# Designing an antibody against a Spiroplasma sugar-phosphate isomerase

The target is an RpiB/LacA/LacB family sugar-phosphate isomerase from Spiroplasma.

Target sequence: MNKKVIAIANDHSASEFRKPIIEYLEQAGYEVLDLGTKDSKPVDYPDFGVKIAKAIVAQKAELGIAICGTGIGISIAANRFHGVRCALVYEEETTRLARQHNNANVIALGARIISSYKAVELVKIFLDTPISSETRHQNRIKKLD

Starting antibody Fv, numbered sequentially along each chain: VH: EVQLVQSGAEVKKPGESLKISCKGSGYTSKSYLNHWVRQAPGQRLEWMGSIYNNYSYIAYNQKFKDRFVFSLDTSVSTAYLQISSLKAEDTAVYYCARPYPAVYNYWGQGTTVTVSS VL: DIQMTQSPSSVSASVGDRVTITCSASQGIDYDVNWYQQKPGKAPKLLIYHADKLLSGVPSRFSGSGSGTDFTLTISSLQPEDFATYYCQYDDGLWQTFGGGTKLEIK

Predicted structure:
Amino acid sequence: MNKKVIAIANDHSASEFRKPIIEYLEQAGYEVLDLGTKDSKPVDYPDFGVKIAKAIVAQKAELGIAICGTGIGISIAANRFHGVRCALVYEEETTRLARQHNNANVIALGARIISSYKAVELVKIFLDTPISSETRHQNRIKKLD
Amino acid sequence: EVQLVQSGAEVKKPGESLKISCKGSGYTSKSYLNHWVRQAPGQRLEWMGSIYNNYSYIAYNQKFKDRFVFSLDTSVSTAYLQISSLKAEDTAVYYCARPYPAVYNYWGQGTTVTVSS
Amino acid sequence: DIQMTQSPSSVSASVGDRVTITCSASQGIDYDVNWYQQKPGKAPKLLIYHADKLLSGVPSRFSGSGSGTDFTLTISSLQPEDFATYYCQYDDGLWQTFGGGTKLEIK
Repeated sequence: MNKKVIAIANDHSASEFRKPIIEYLEQAGYEVLDLGTKDSKPVDYPDFGVKIAKAIVAQKAELGIAICGTGIGISIAANRFHGVRCALVYEEETTRLARQHNNANVIALGARIISSYKAVELVKIFLDTPISSETRHQNRIKKLD
Repeated sequence: EVQLVQSGAEVKKPGESLKISCKGSGYTSKSYLNHWVRQAPGQRLEWMGSIYNNYSYIAYNQKFKDRFVFSLDTSVSTAYLQISSLKAEDTAVYYCARPYPAVYNYWGQGTTVTVSS
Repeated sequence: DIQMTQSPSSVSASVGDRVTITCSASQGIDYDVNWYQQKPGKAPKLLIYHADKLLSGVPSRFSGSGSGTDFTLTISSLQPEDFATYYCQYDDGLWQTFGGGTKLEIK
């Protein structure tokens, strides 16, 4: 039996925000690759965008959750890596479509923008939504790579 | 189960070339990231470099930037290491290693290369 | 480039002994360390990943610890099958650097 591995990486703004997400992942039966940061000491979000992008590219994790204050900076950093498709998401529908149509392999969340409760709901949608098998979406996904 | 099977042992003379293959098999046999690792007789493991998704990322350890070329054929889940202008110091066991879902590094059985007159 | 300095280079120990092997990184590398066991003529086998996570199927007598620059592999009670060479490895996913190895021999 192989558990899916989900990576999580964040800057210091999310040191508390991340905890309900990790709890959900563990309760749902996922293996969590915790890339830090784990406390509130100041760090640079680009370093953590790089960490999660490398985990995806290296296939150490199947999917990833990246968090900073707004999610914007960490998403930009992660998307510098070929093969990473990081979607900045704040709401349910765009999260579902990011997974379903764009085959996002990372979502970026803003710890100062949404509640940790909302974040858990978006994570659940991201992980539960199957990728579309429609040819038109598959062809567009190839162009993102 | 995932397996990495490397091509057989090679005995070569200085100045010749060779190409080692590393084929993945199993339900998740298509891997786009492959590491090459060398071990000379009685010596430590040496990371030679990696290749991901053909041209999107290739990194060589500085020691192996000359004469060593990595390539991938993802259609048959096979990574290649080509060595040109062989030298006696290239005598070693060459391993391929790939990530597998979860945090495993999966290793081939090794290819023994002997370079001698 | 990141260097991994592993010590000791060899250890002579008896079955039942506790053995500790260390690695030092030339700069901070967070938890990006793996530990491998290699027996003669065989490919390395992964024991520990992400500094302290035990790979499924590896005996619990193996443990890893450390973060930043200093890392340790511990075998709490040596068994006959543990006599092998052990390597630490920096691994950020795309780049790797091996330590010099520690040969664990029967006393």

All structures and binding outcomes here are computational predictions, and none has been measured.

## The light chain at the K51–A58 helix

Q: In CDR-L3, light D92 forms a salt bridge with target K54, and light L94 rests against target K54, V57 and F81. What does light D92E/L94P do?

A: It is predicted to diminish binding sharply, and the antibody can no longer be placed reliably. A longer acid may misalign the charge pair, or proline may distort the loop while removing hydrophobic surface. The starting antibody remains the working design.

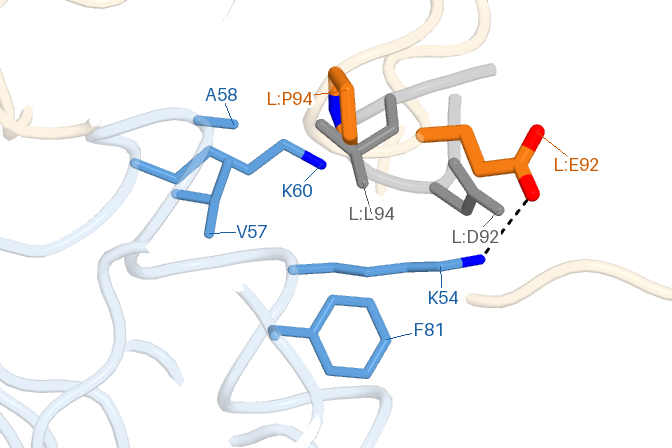
Light D92E/L94P near target K54, V57, A58, K60 and F81, with old side chains gray, new ones orange and target residues blue. Only one of the repeated predictions is pictured each time, with dashes for its possible hydrogen bonds; the text follows the consensus of the predictions, so the two can differ.

Q: In CDR-L1, light D30 pairs with target K51, which light D32 only grazes. How does light D30S/D32E fare?

A: The pair is predicted to boost binding and enters the working design. Light E32 takes over the salt bridge, probably thanks to its longer reach, while light S30 hydrogen-bonds to the backbone of target L35. Heavy-chain contacts also rearrange, so the gain may not be purely local.

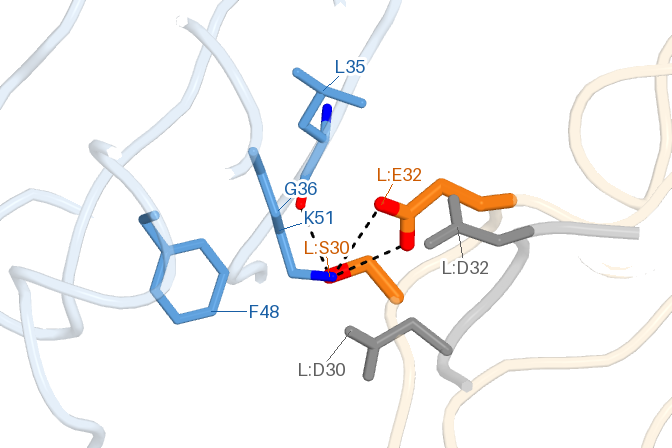
Light D30S/D32E near target L35, G36, F48 and K51.

## CDR-H1, CDR-H2 and the light framework

Q: Heavy L33 touches target A58. Heavy Y57 lies against target V57 and H82 and hydrogen-bonds to the latter's backbone. What follows from heavy L33I/Y57R?

A: These substitutions are predicted to diminish binding and are dropped. Heavy I33 touches target V57 as well as A58, but heavy R57 trades the tyrosine's contacts for target F81. Heavy Y52 also loses its hydrogen bond to the backbone of target V57. The lost bonds may outweigh the new contacts.

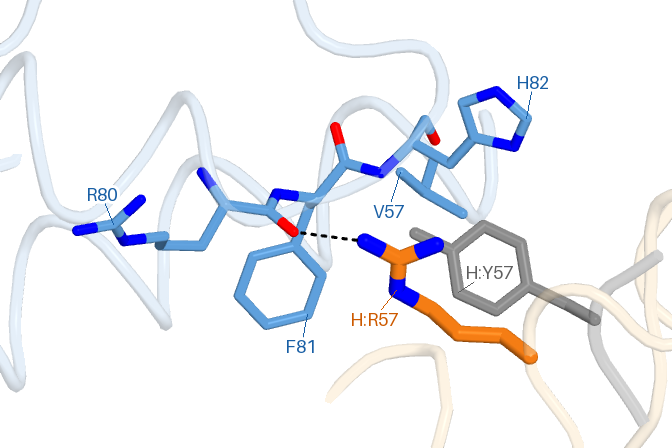
Heavy Y57R near target V57, R80, F81 and H82.

Q: Light Y49, a framework residue, leans on target E31 in a strand and hydrogen-bonds to it. What is the effect of light Y49L?

A: Leucine is predicted to diminish binding, so tyrosine stays. Light L49 hardly reaches target E31 and has no hydroxyl to offer it. Light H50 also loses its bond to the backbone of target D34, and light D91 its salt bridge with target K60, suggesting that the tyrosine steadies a wider patch.

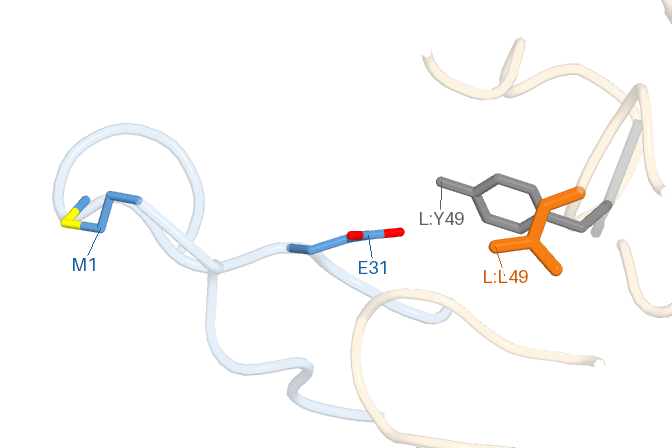
Light Y49L near target M1 and E31.

Q: In CDR-H1, heavy S31 brushes target Q59 and heavy L33 still contacts target A58. What about heavy S31N/L33N?

A: This round is predicted to boost binding, and both substitutions are kept. Heavy N31 settles against target Q59, and heavy N33 hydrogen-bonds to it. Heavy Y100 gains contact with target A58 and K60, while heavy Y52 moves from target V57 to A58. Amides plausibly suit the polar glutamine, though neither substitution is tested alone.

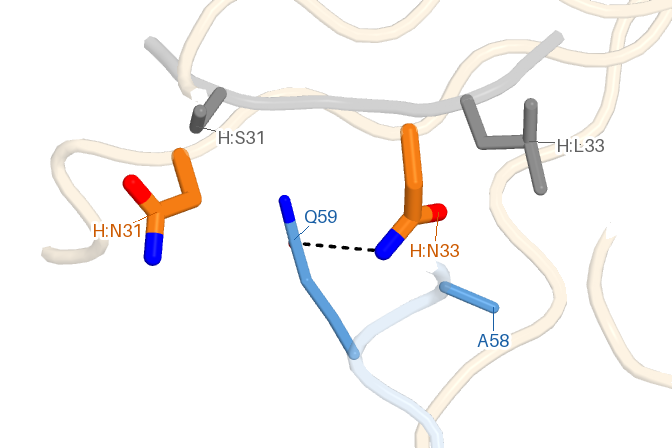
Heavy S31N/L33N near target A58 and Q59.

## In and around the heavy loops and CDR-L3

Q: Heavy P101 in CDR-H3 skims target V5, Q59 and K60, and the backbone of light D91 hydrogen-bonds to target K60. How does heavy P101G with light D91N compare?

A: The combination is predicted to diminish binding greatly and is discarded. The backbone bond survives, but heavy N31 and Y100 lose their contacts with target A58, Q59 and K60. Glycine may loosen a loop that proline held in shape, and removing an acid near the lysine could add to the cost.

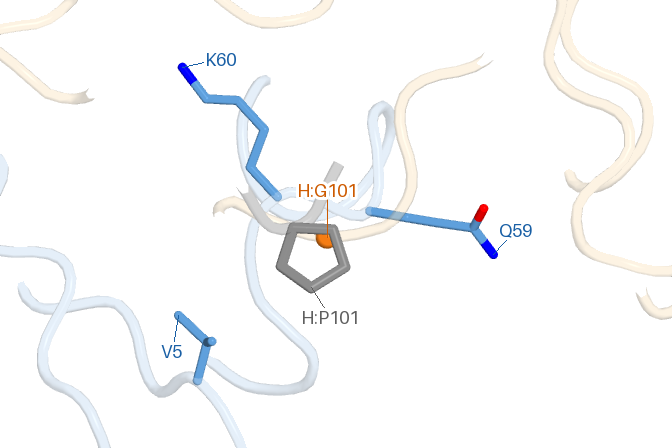
Heavy P101G near target V5, Q59 and K60.

Q: Heavy Y104 touches and hydrogen-bonds to target N2, light G93 grazes target A58 and K60, and heavy P101 sits as before. What does heavy P101G/Y104I with light G93L bring?

A: It is predicted to diminish binding, leaving the working design unchanged. The antibody shifts, with light L93 meeting target K51, K54 and A55, while heavy G101 and I104 make no lasting contact. Heavy Y100 leaves target A58 and K60 for M1. The new leucine contacts apparently cannot offset the disturbance to CDR-H3.

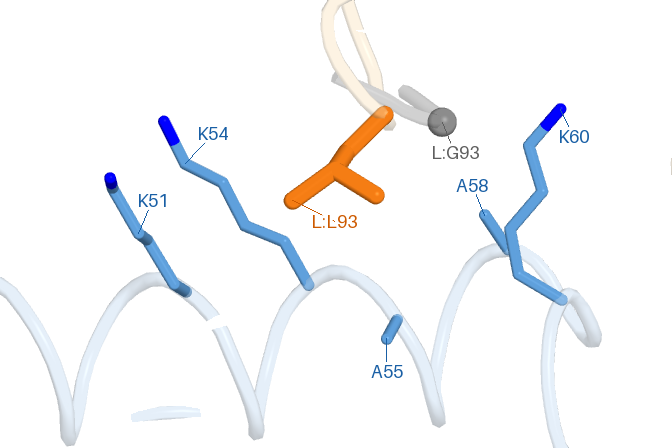
Light G93L near target K51, K54, A55, A58 and K60.

Q: Heavy K30 and N53 have no persistent contact with the target, and heavy Y55 touches target G83. What happens with heavy K30S/N53P/Y55Q?

A: The trio is predicted to boost binding and is carried forward. None of the new residues engages the target consistently in this round, and heavy N33 loses its bond to target Q59, so contacts do not explain the gain. Proline might stiffen CDR-H2 in a useful shape.

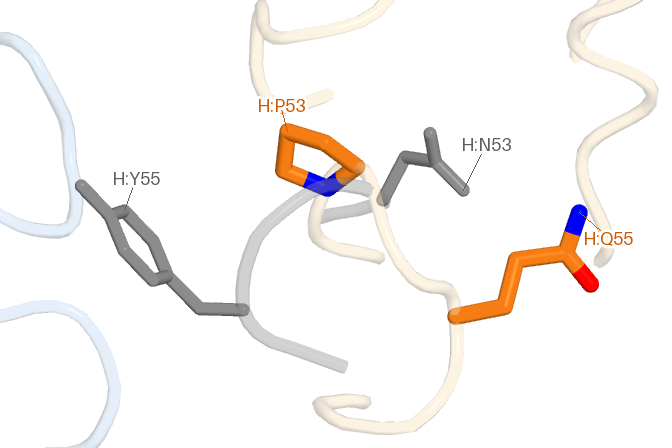
Heavy N53P/Y55Q, with the old binder laid onto the new pose and no target residue close enough to draw.

Q: Light G93 sits at the edge of target A58 and K60, while light L94 lies against target K54, V57 and A58. What comes of light G93N/L94W?

A: A steep fall in binding is predicted, and the pair is rejected. No dependable binding arrangement emerges. Both residues grow, so crowding against the helix is plausible, as is the loss of a backbone shape that glycine allows.

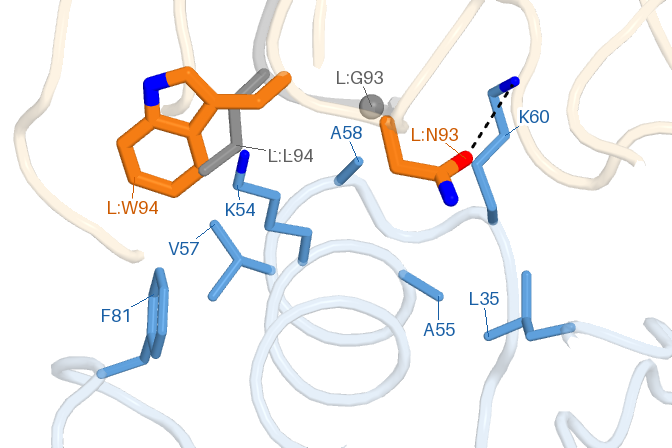
Light G93N/L94W near target L35, K54, A55, V57, A58, K60 and F81.

Q: The ring of heavy Y100 lies across target A58 and K60. What does heavy Y100K change?

A: This substitution alone is predicted to diminish binding severely, so tyrosine is retained. Heavy K100 merely brushes target N2, and heavy Y104 loses its hydrogen bond to that residue. New contacts elsewhere do not compensate. Lysine probably fits poorly because it lacks the broad ring and brings positive charge near target K60.

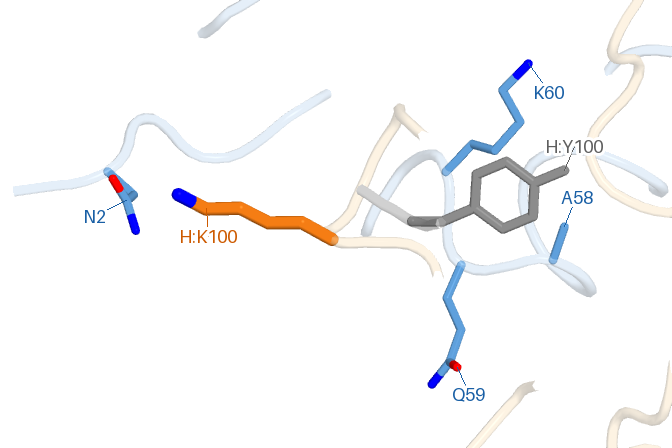
Heavy Y100K near target N2, A58, Q59 and K60.

Q: Heavy N31 rests on target Q59, and light G93 lightly touches target A58 and K60. What results from heavy N31D with light G93D?

A: The two acids are predicted to diminish binding drastically and are not kept. The complex cannot be modelled with confidence, so nearby target lysines evidently do not guarantee a home for extra negative charge. Every replacement of light G93 so far has come with a loss, but always alongside other substitutions.

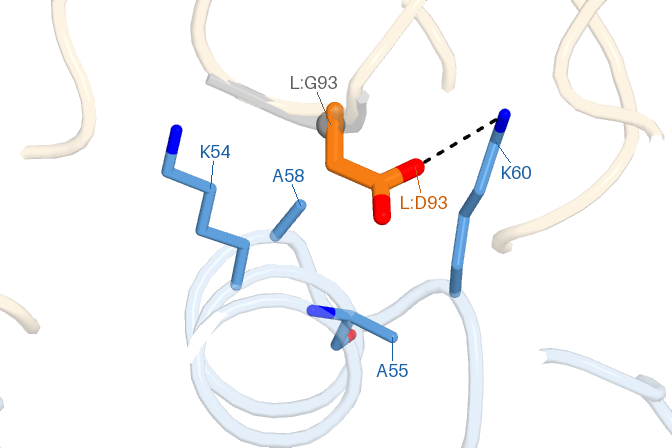
Light G93D near target K54, A55, A58 and K60.

## CDR-H1 and the L33–K38 region

Q: Heavy N34 in CDR-H1 makes no regular contact with the target. What is expected of heavy N34T?

A: Threonine is predicted to boost binding and joins the working design. It makes no regular contact either, so the interface offers no direct explanation. Its branched side chain may support the loop from behind.

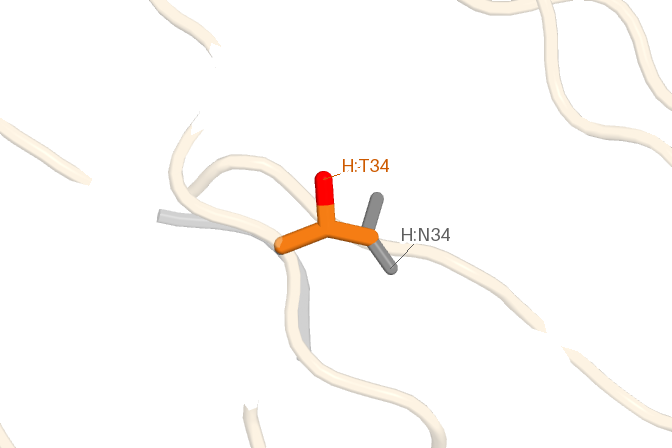
Heavy N34T, with no target residue near enough to draw.

Q: Light Y31 in CDR-L1 lies against target L35 and K38 in a loop. How does light Y31N turn out?

A: It is predicted to diminish binding and is set aside. Light N31 only grazes target K38, probably being too small and polar to cover the leucine and the lysine's hydrocarbon stem. Light E32 gains a salt bridge with target K60, but heavy-chain contacts with target N2, A58 and Q59 are lost.

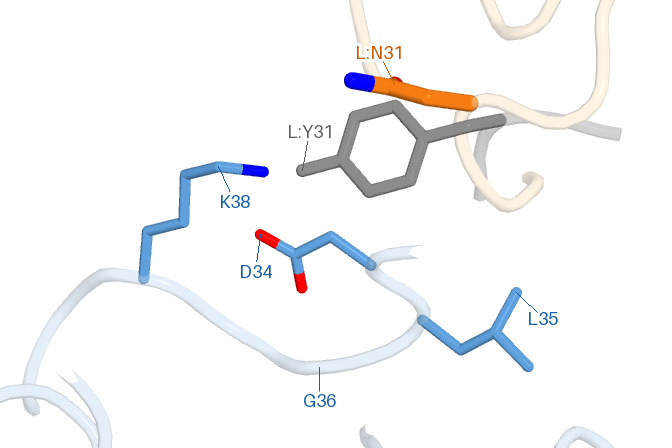
Light Y31N near target D34, L35, G36 and K38.

## CDR-L2 and the third loops

Q: Light Y49 hydrogen-bonds to target E31, while light H50 touches target L33 and bonds to the backbone of target D34. Where does light Y49P/H50V lead?

A: A large drop in binding is predicted, and the working design stands. Light P49 disengages, and light V50 keeps only the contact with target L33. Light K53 swaps its bond to the backbone of target V32 for a salt bridge with target E31. As with light Y49L, losing hydrogen bonds along this strand seems costly.

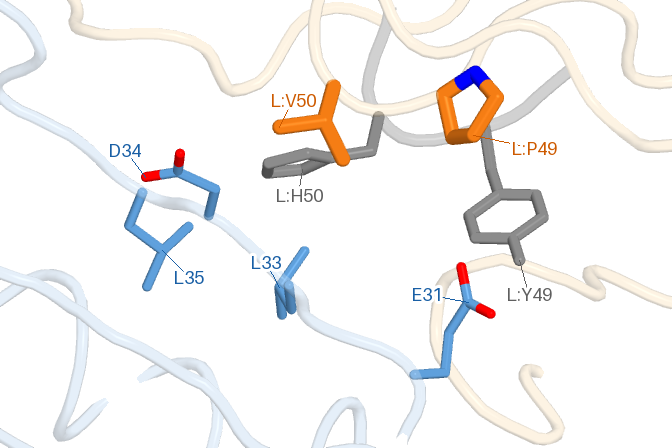
Light Y49P/H50V near target E31, L33, D34 and L35.

Q: Heavy Y104 hydrogen-bonds to target N2, light D91 holds target K60 by a backbone bond and a salt bridge, and light Q96 has no stable target contact. What does heavy Y104F with light D91G/Q96W do?

A: The set is predicted to diminish binding greatly and is dropped. The antibody finds no reliable placement. The missing hydroxyl, the missing acid or the bulky tryptophan could each be responsible.

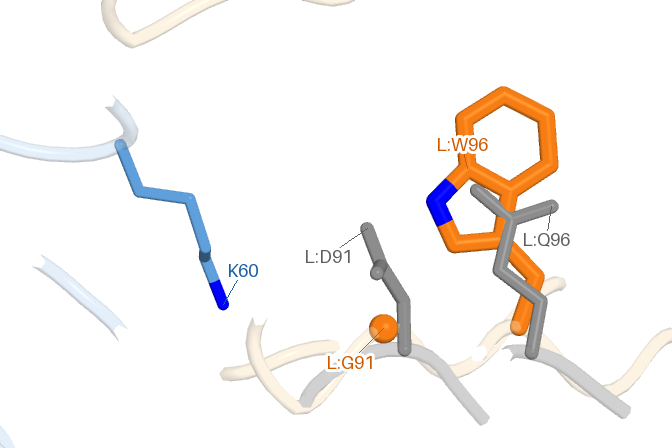
Light D91G/Q96W near target K60.

## The resulting interface

The best design carries heavy K30S/S31N/L33N/N34T/N53P/Y55Q and light D30S/D32E. It is predicted to bind far better than the start, with a confidently modelled interface.

Final design: VH: EVQLVQSGAEVKKPGESLKISCKGSGYTSSNYNTHWVRQAPGQRLEWMGSIYPNQSYIAYNQKFKDRFVFSLDTSVSTAYLQISSLKAEDTAVYYCARPYPAVYNYWGQGTTVTVSS VL: DIQMTQSPSSVSASVGDRVTITCSASQGISYEVNWYQQKPGKAPKLLIYHADKLLSGVPSRFSGSGSGTDFTLTISSLQPEDFATYYCQYDDGLWQTFGGGTKLEIK

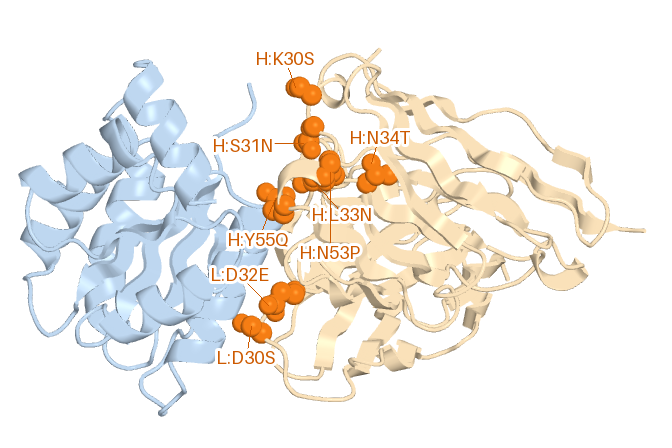
The whole final complex, with the target pale blue, the binder pale orange and side chains that differ from the start as orange spheres.

The predictions favor acids placed to meet the target's lysines: light E32 for K51, light D92 for K54 and light D91 for K60. Light L94 and heavy Y52 supply hydrophobic cover around target V57 and A58. Small polar residues suit the neighboring loops, with heavy N31 bonding to target Q59 and light S30 to the backbone of target L35.

Single substitutions give the clearest support for tyrosines: heavy Y100 over target A58 and K60, light Y31 over target L35 and K38, and light Y49 at target E31. They also favor threonine at heavy 34, despite its lack of direct contact. Light H50 and K53 bond to the backbone of target D34 and V32, and heavy Y104 bonds to target N2.

The models argue against removing those rings and hydrogen-bonding groups, or putting lysine at heavy 100. More tentatively, since the substitutions came in groups, they disfavor glycine at heavy 101, losing the acid at light 91, replacing light G93, and proline or tryptophan at light 94.